The site on this target, a DUF5808 domain-containing protein from Micrococcales, poses a mixed chemical problem. Its helices, strands and loops present greasy side chains alongside positive charges and exposed backbone, so a binder must cover nonpolar surface while compensating polar groups for the water they lose.

Target sequence: MTGKRKGGGLKRLVTLATIALAAAAVVKELRKPGDERTWNGTVASVVPYDFRMPTVARAKERLWNPEASSVVGPRVFGVGWTVNVGKVVSLLRERLGS

The starting design is a 68-residue minibinder that meets the target with two helices.

Starting sequence: DPIQKILIIINIIMQIIIDIIVEKVEEELEEEEEDEEEKKLKLLITYLILNFIKDIIIVLIYQYLQNQ

In silico complex, binder last:
């Protein structure tokens, strides 16, 4: 019996949307001539993607950079946004230290 | 680039695993019967932590593949 069709529908929708957007981003890059492929940019006009080599420097910049202008930015590798934990910690320390 | 293709595949697999984990955490939080807004906050934090770990893992996998 596999009757468990109801679950967190919103989360499954988000996961399916993320996979679909990732596929769309890959197709977008593959449709380009090879010398025009940057493997980063936006899909659906607003969703960032980055399939470039995930260097330690970029990971730190996106995940742990207290000097960032915003808490939310592009993911290190893949489609969508991520939270800059270093910025969050910096903001929390500022708020708690006052 | 064959390394890039491998990383894309690994990233998708890890994203699916993260979704499964978040779903199980949601089921556990529903049994606790906490406030609906607090449940949503805890799920968001769990999701963010798991994605943070995934990004670190993918960087490490790339470093390993590059050093072969």
């Amino acid at each position: 019996m596999t009757g468990k069709r109801k679950g967190g529908g919103l989360k499954r929708l988000v996961t399916l949307a993320t996979i679909a957007l990732a596929a769309a981003a890959v197709v977008k890059e593959l449709r380009k001539p090879g010398d025009e492929r940057t493997w980063n940019g936006t899909v659906a006009s607003v969703v960032p993607y980055d399939f470039r080599m995930p260097t330690v420097a970029r990971a730190k910049e996106r995940l742990w950079n207290p000097e960032a202008s915003s808490v939310v930015g592009p993911r290190v590798f893949g489609v969508g946004w991520t939270v800059n934990v270093g910025k969050v910690v910096s903001l929390l320390r500022e708020r708690l230290g006052s | 680039d064959p390394i890039q293709k491998i990383l894309i595949i690994i990233n998708i697999i890890m994203q699916i695993i993260i979704d499964i984990i978040v779903e199980k955490v949601e089921e556990e939080l529903e049994e606790e019967e906490e406030d609906e807004e607090e449940k949503k906050l805890k799920l968001l934090i769990t999701y963010l932590i798991l994605n943070f770990i995934k990004d670190i893992i993918i960087v490490l996998i790339y470093q390993y593949l590059q050093n072969q």

All structures and binding effects here are computed estimates, which only experiments could confirm. Each variant carries mutations in the incumbent, meaning the best binder so far. Target residues are always labelled as such.

## Variant 1: V22L

Q: V22, in the binder's first helix, rests against target K11. Is V22L an upgrade over the starting design?

A: No, it is predicted to be a sideways move, and the start remains the incumbent. Leucine meets the same lysine, and binder Y62 adds a contact with target T55. The extra carbon apparently buys little.

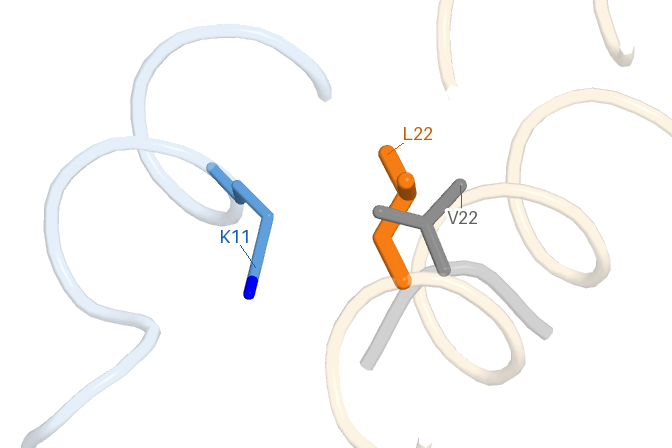
V22L beside target K11, with the old side chain gray, the new one orange and target residues blue. Only one of the repeated predictions is pictured each time, with dashes for its possible hydrogen bonds; the description keeps to bonds found in a majority of the models.

## Variant 2: I8M and E26D

Q: In the first helix, I8 lies against target F51 and F77, and E26 forms a salt bridge with target K11. How would affinity compare with I8M and E26D?

A: Predicted affinity is roughly unchanged, so neither is kept. Methionine additionally reaches target V26 and W39, while the shorter aspartate loses the salt bridge. A gain may offset a loss, or neither may matter much.

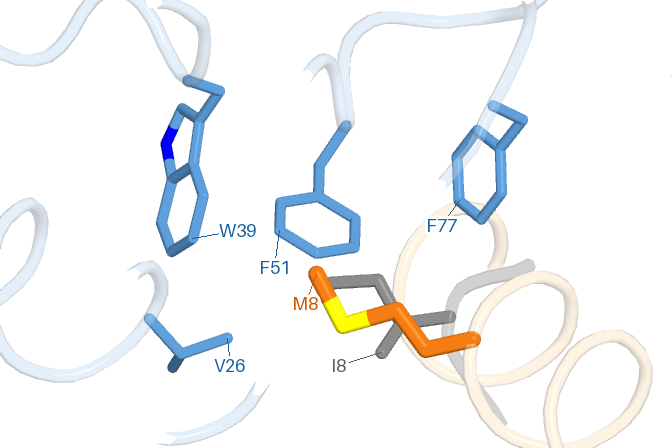
I8M among target V26, W39, F51 and F77.

## Variant 3: Q4L and Y62W

Q: First-helix Q4 touches target W39 and hydrogen-bonds to the backbone of target F51. Second-helix Y62 covers target M53 and P54. Which binds more tightly, the Q4L and Y62W variant or the incumbent?

A: The incumbent does, by prediction, and the variant cannot be placed reliably. Leucine's side chain cannot make glutamine's hydrogen bond, and tryptophan needs more room than tyrosine, so either could be responsible.

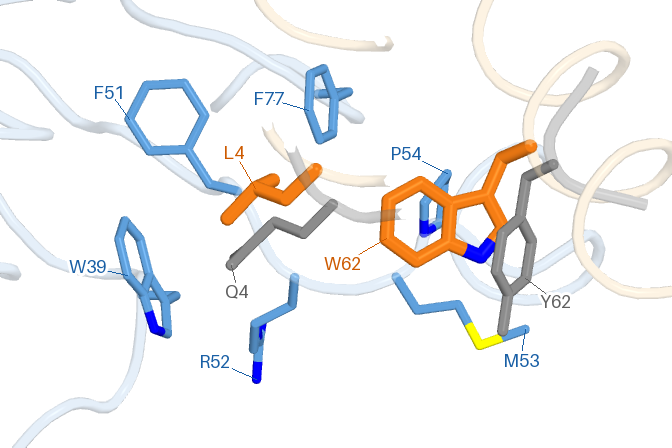
Q4L and Y62W with target W39, F51, R52, M53, P54 and F77.

## Variant 4: F52M and V59F

Q: In the second helix, F52 contacts target L63 and V85, while V59 sits against target P54 and V56. Are F52M and V59F together favourable or unfavourable?

A: Unfavourable, as computed, and no dependable bound arrangement emerges. Removing one ring may weaken packing, while adding another at position 59 may crowd the target.

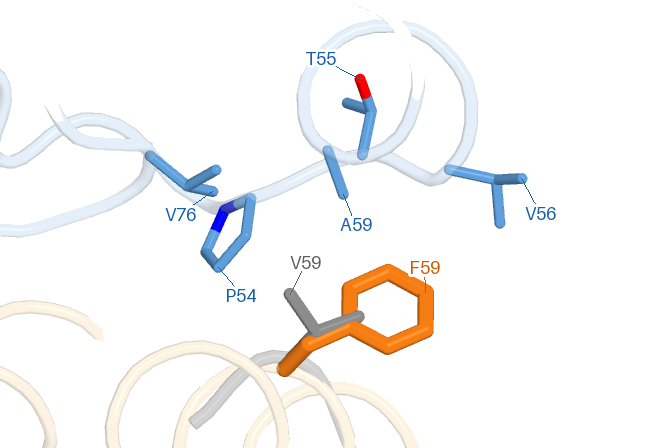
V59F near target P54, T55, V56, A59 and V76.

## Variant 5: E23D and Q63E

Q: First-helix E23 makes a salt bridge with target R12, and second-helix Q63 grazes target V56. Is E23D with Q63E an upgrade?

A: No, the prediction is a sideways move, and the incumbent stays. Aspartate gives up the salt bridge, while E63 remains at the margin. That bridge may be worth little, as is common where water competes for charges.

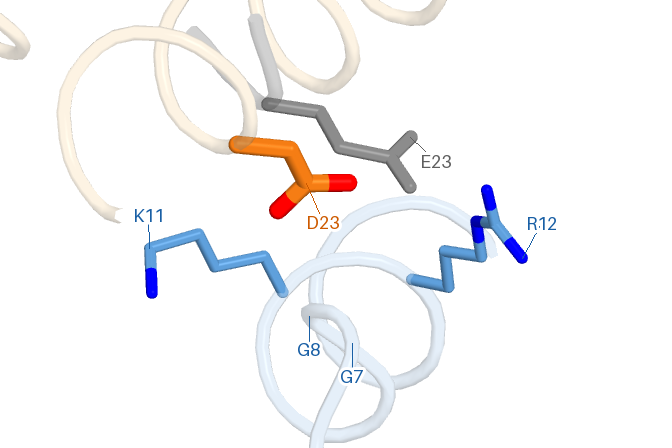
E23D near target G7, G8, K11 and R12.

## Variant 6: K54Q

Q: Second-helix K54 hydrogen-bonds to the backbone of target F77 and lies close to target R75, another positive charge. Imagine changing only K54Q: how would affinity compare?

A: Predicted affinity is higher, and this becomes the incumbent. Glutamine loses the backbone bond but lies against target R75 and hydrogen-bonds to it. Binder L48 also gains contact with target W81 and T82, while E23 loses its salt bridge. The likely benefit is that a neutral polar partner replaces a repelling charge.

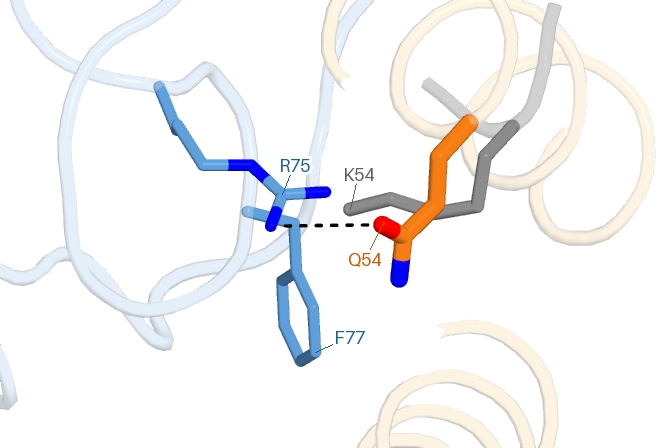
K54Q with target R75 and F77.

## Variant 7: D19S and D55F

Q: First-helix D19 touches target T15. Second-helix D55 nestles against target L63, forms a salt bridge with target R75 and hydrogen-bonds to the backbone of target V76 and F77. Which binds more tightly, the D19S and D55F variant or the incumbent?

A: The incumbent, by a wide predicted margin. The variant has no trustworthy placement. Phenylalanine can supply none of aspartate's polar side-chain interactions, which plausibly explains the loss, although D19S may contribute.

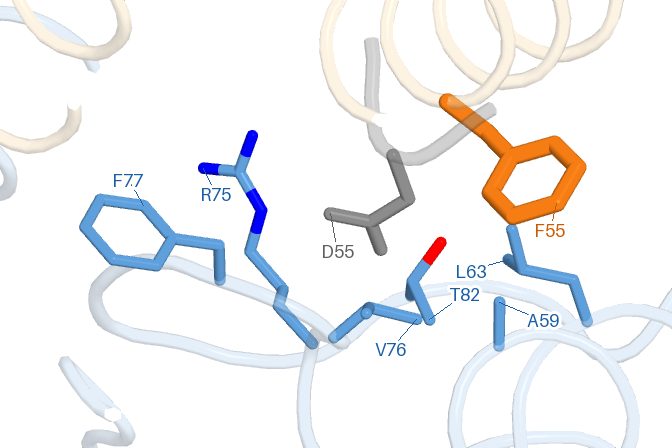
D55F among target A59, L63, R75, V76, F77 and T82.

## Variant 8: V22L and I58M

Q: V22 now has no lasting target contact, while second-helix I58 leans on target P54 and F77. Is V22L with I58M favourable or unfavourable?

A: Favourable in the prediction, and both are carried forward. L22 makes no steady contact, and M58 keeps the same partners. Flexible methionine may fit the two rings better than branched isoleucine. V22L looks neutral alone in the starting design, which points toward I58M, though both new residues also tend to suit helices better.

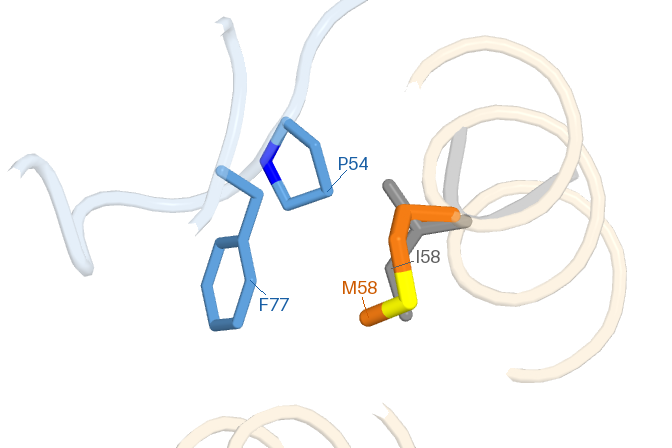
I58M against target P54 and F77.

## Variant 9: K5A and Q15I

Q: In the first helix, K5 has no regular partner, and Q15 only brushes target T18, A22, R75 and V79. Is K5A with Q15I an upgrade?

A: No, it is a predicted downgrade. Isoleucine settles against target I19, and binder D19 gains polar bonds to target R12 and T15. These added contacts do not explain the decline. Losing a polar group near target R75 might matter, but K5A cannot be excluded.

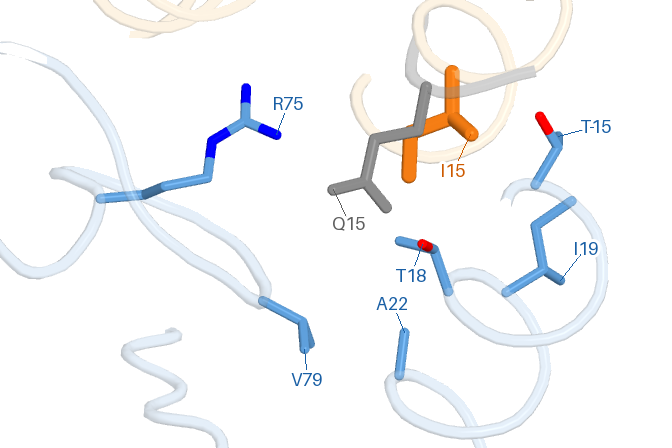
Q15I with target T15, T18, I19, A22, R75 and V79.

## Variant 10: I3V and I12M

Q: Also in the first helix, I3 touches target M53, and I12 lacks a consistent contact. How would a version with I3V and I12M compare in affinity?

A: Its computed affinity is comparable, so the incumbent stays. Valine still reaches target M53, and methionine extends to target A22 and A23. Covering these small side chains seems to bring no net benefit in this pairing.

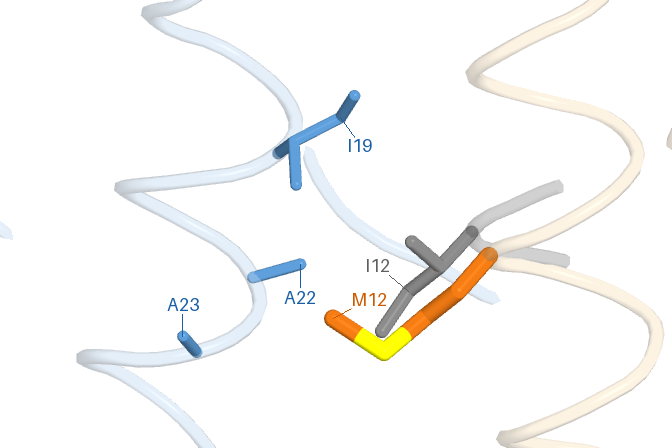
I12M near target I19, A22 and A23.

## Variant 11: F52M and Q54K

Q: F52 lies against target L63, V83 and V85, and its backbone hydrogen-bonds to target T82. Q54 bonds to target R75. Which binds more tightly, the F52M and Q54K variant or the incumbent?

A: The incumbent is predicted to. Methionine retains only target V85, and lysine regains its bond to the target F77 backbone but again puts a positive charge beside target R75. Undoing K54Q probably hurts, and thinner packing at position 52 may add to the cost.

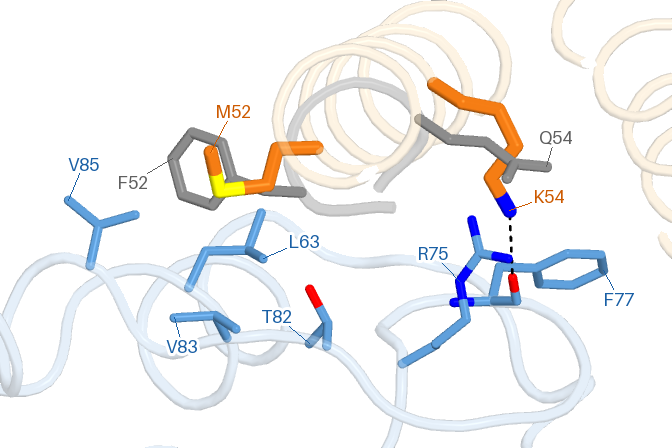
F52M and Q54K with target L63, R75, F77, T82, V83 and V85.

## Variant 12: V59Y

Q: Second-helix V59 fits against target P54 and V56, where a loop runs into a helix. Is V59Y favourable or unfavourable?

A: Strongly unfavourable, as modelled. Tyrosine keeps both partners and adds target T55, but binder L7 and M58 lose target P54, and D55 loses its bond to the target F77 backbone. The large ring probably wedges the surfaces apart, which also fits the earlier variant containing V59F.

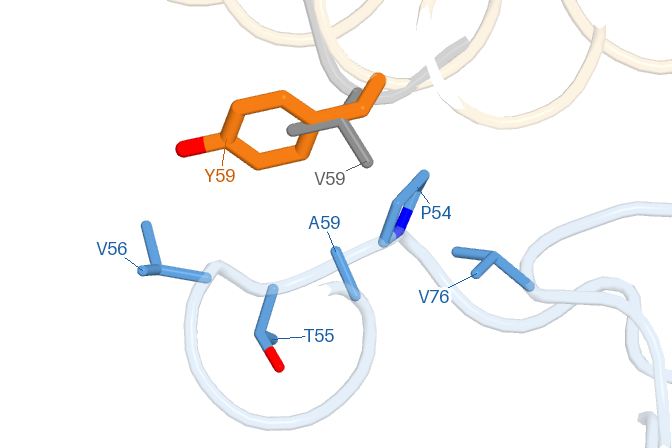
V59Y among target P54, T55, V56, A59 and V76.

## Variant 13: L7F and I8E

Q: In the first helix, L7 contacts target P54 and F77, and I8 contacts target F51 and F77. Is L7F with I8E an upgrade?

A: No, it is a large predicted downgrade. Phenylalanine adds target M53, but glutamate hardly engages the aromatic rings, and binder N51 loses its hydrogen bond to target R75. A charge facing a greasy patch is the likelier culprit, since nonpolar methionine seems tolerated there, though L7F is not tested alone.

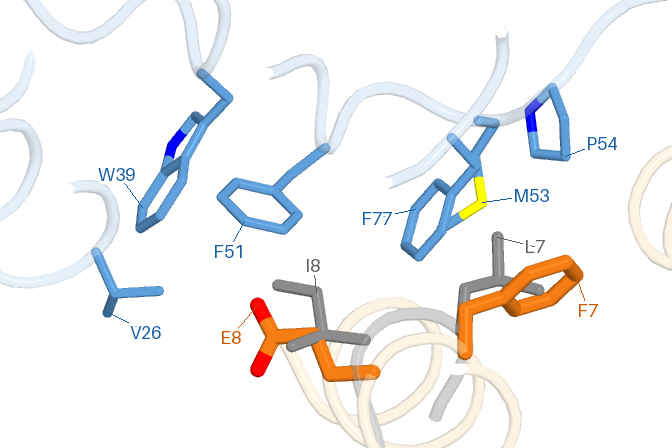
L7F and I8E with target V26, W39, F51, M53, P54 and F77.

## Variant 14: E23K and D55H

Q: E23 now just skims target K11, while D55 holds target R75 and the adjoining loop backbone. Imagine introducing E23K and D55H: how would affinity compare?

A: Predicted affinity is far lower, and the bound arrangement is uncertain. Histidine is bulkier than aspartate and lacks its negative charge, so it probably cannot hold the loop in the same way. E23K may also be repelled by target K11 and R12.

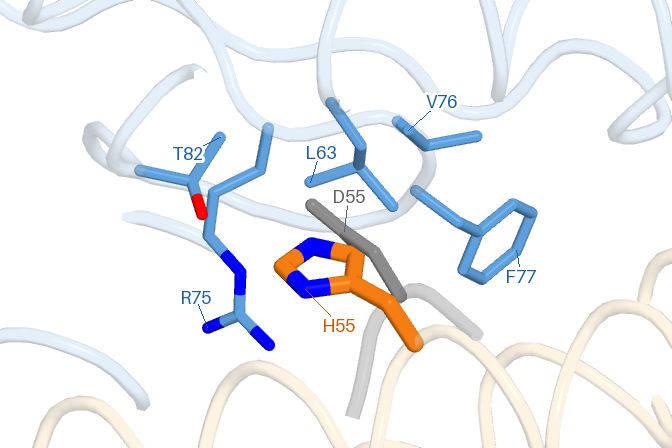
D55H among target L63, R75, V76, F77 and T82.

## Variant 15: Q15P and D55E

Q: Q15 lightly touches target T18, A22, R75 and V79, and D55 bonds to target R75, V76 and F77. Which binds more tightly, the Q15P and D55E variant or the incumbent?

A: The prediction favours the incumbent. Glutamate preserves the salt bridge and the bond to target V76, but trades target F77 for T82, while binder L48 and N51 lose contacts. Its extra length may disturb the fit. Proline also tends to disrupt helices, so the blame cannot be assigned to either alone.

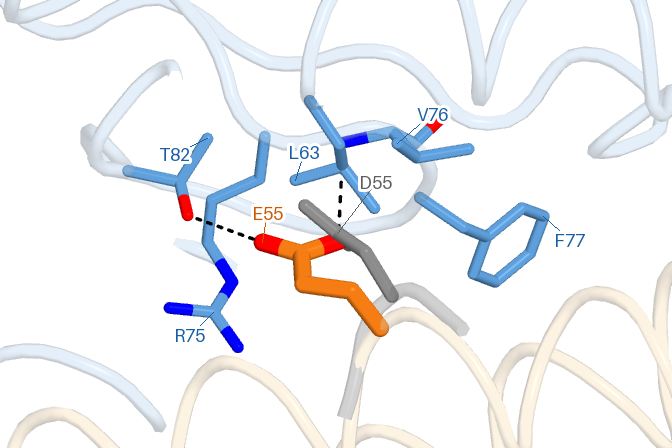
D55E among target L63, R75, V76, F77 and T82.

## Variant 16: I13K and E23D

Q: In the first helix, I13 has no stable target contact, and E23 scarcely reaches target K11. Are I13K and E23D together favourable or unfavourable?

A: Favourable, as computed, and both join the incumbent. K13 remains without a partner, D23 rests against target K11, and binder E26 regains its salt bridge to that lysine. Better charge pairing may help, as may replacing an unused greasy side chain. E23D also appears in a neutral variant, so it cannot simply take the credit.

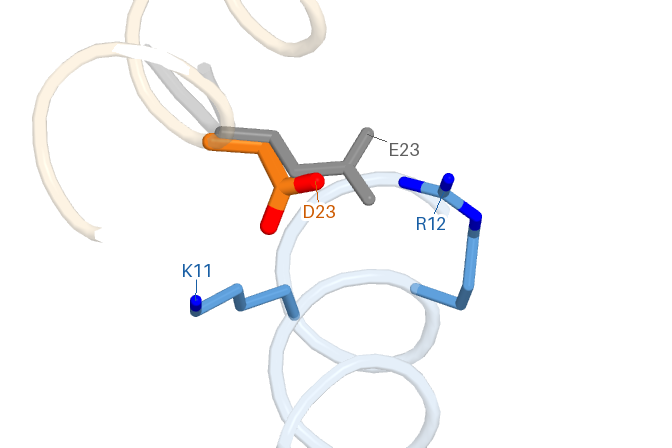
E23D beside target K11 and R12.

## Variant 17: D1S and F52Y

Q: D1, at the binder's looped tip, has no persistent contact, while F52 covers target L63, V83 and V85. Is D1S with F52Y an upgrade?

A: Yes, it is a predicted upgrade, and both are kept. Serine grazes target M53, and tyrosine preserves the ring's partners and the backbone bond to target T82. The contacts change too little to explain the gain or to show which mutation supplies it.

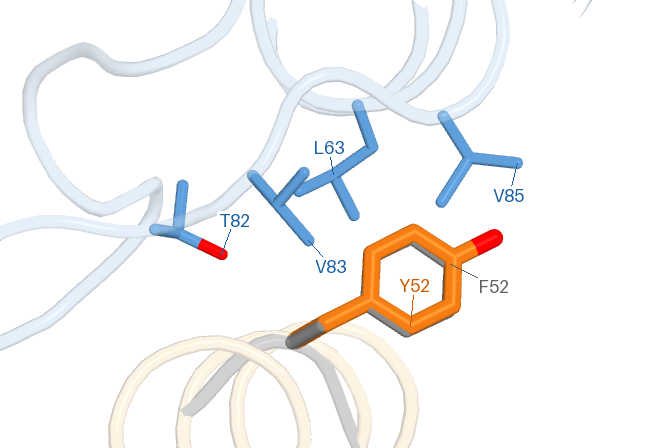
F52Y with target L63, T82, V83 and V85.

## What this target wants

The best design carries D1S, I13K, V22L, E23D, F52Y, K54Q and I58M. It is predicted to bind far better than the start, with a confidently modelled interface.

Final sequence: SPIQKILIIINIKMQIIIDIILDKVEEELEEEEEDEEEKKLKLLITYLILNYIQDIIMVLIYQYLQNQ

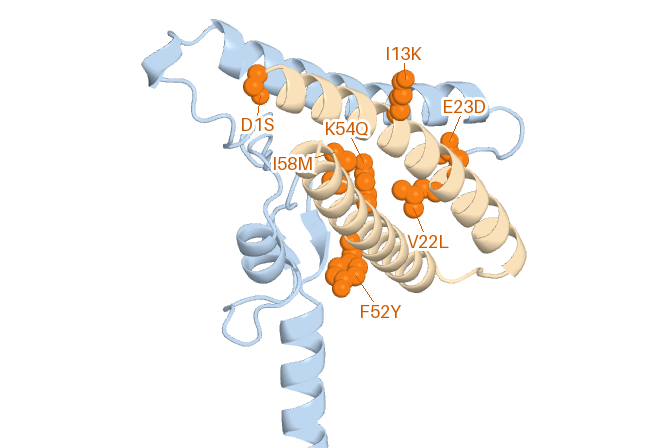
The final complex, with the target pale blue, the binder pale orange and side chains that differ from the start as orange spheres.

The predictions favour a polar centre built around target R75 and its loop. Aspartate at binder position 55 supplies a salt bridge and backbone hydrogen bonds, while neutral glutamines at 54 and 15 bond to the arginine. K54Q is the only improvement isolated as a single mutation.

Around that centre, they favour nonpolar side chains that fit closely. Binder L7, I8 and M58 surround target F77, a small valine at 59 meets target P54 and V56, and Y62 covers target M53 through T55. L48 and an aromatic ring at 52 cover the surface around target V83. At the edge, acidic residues at 23 and 26 suit target K11, although individual salt bridges there seem dispensable.

The clearest things to avoid are a positive charge at 54 and a bulky ring at 59. With less certainty, because the mutations come in pairs, the predictions also discourage replacing D55 or Q15, putting a charge at 8, and removing the ring at 52.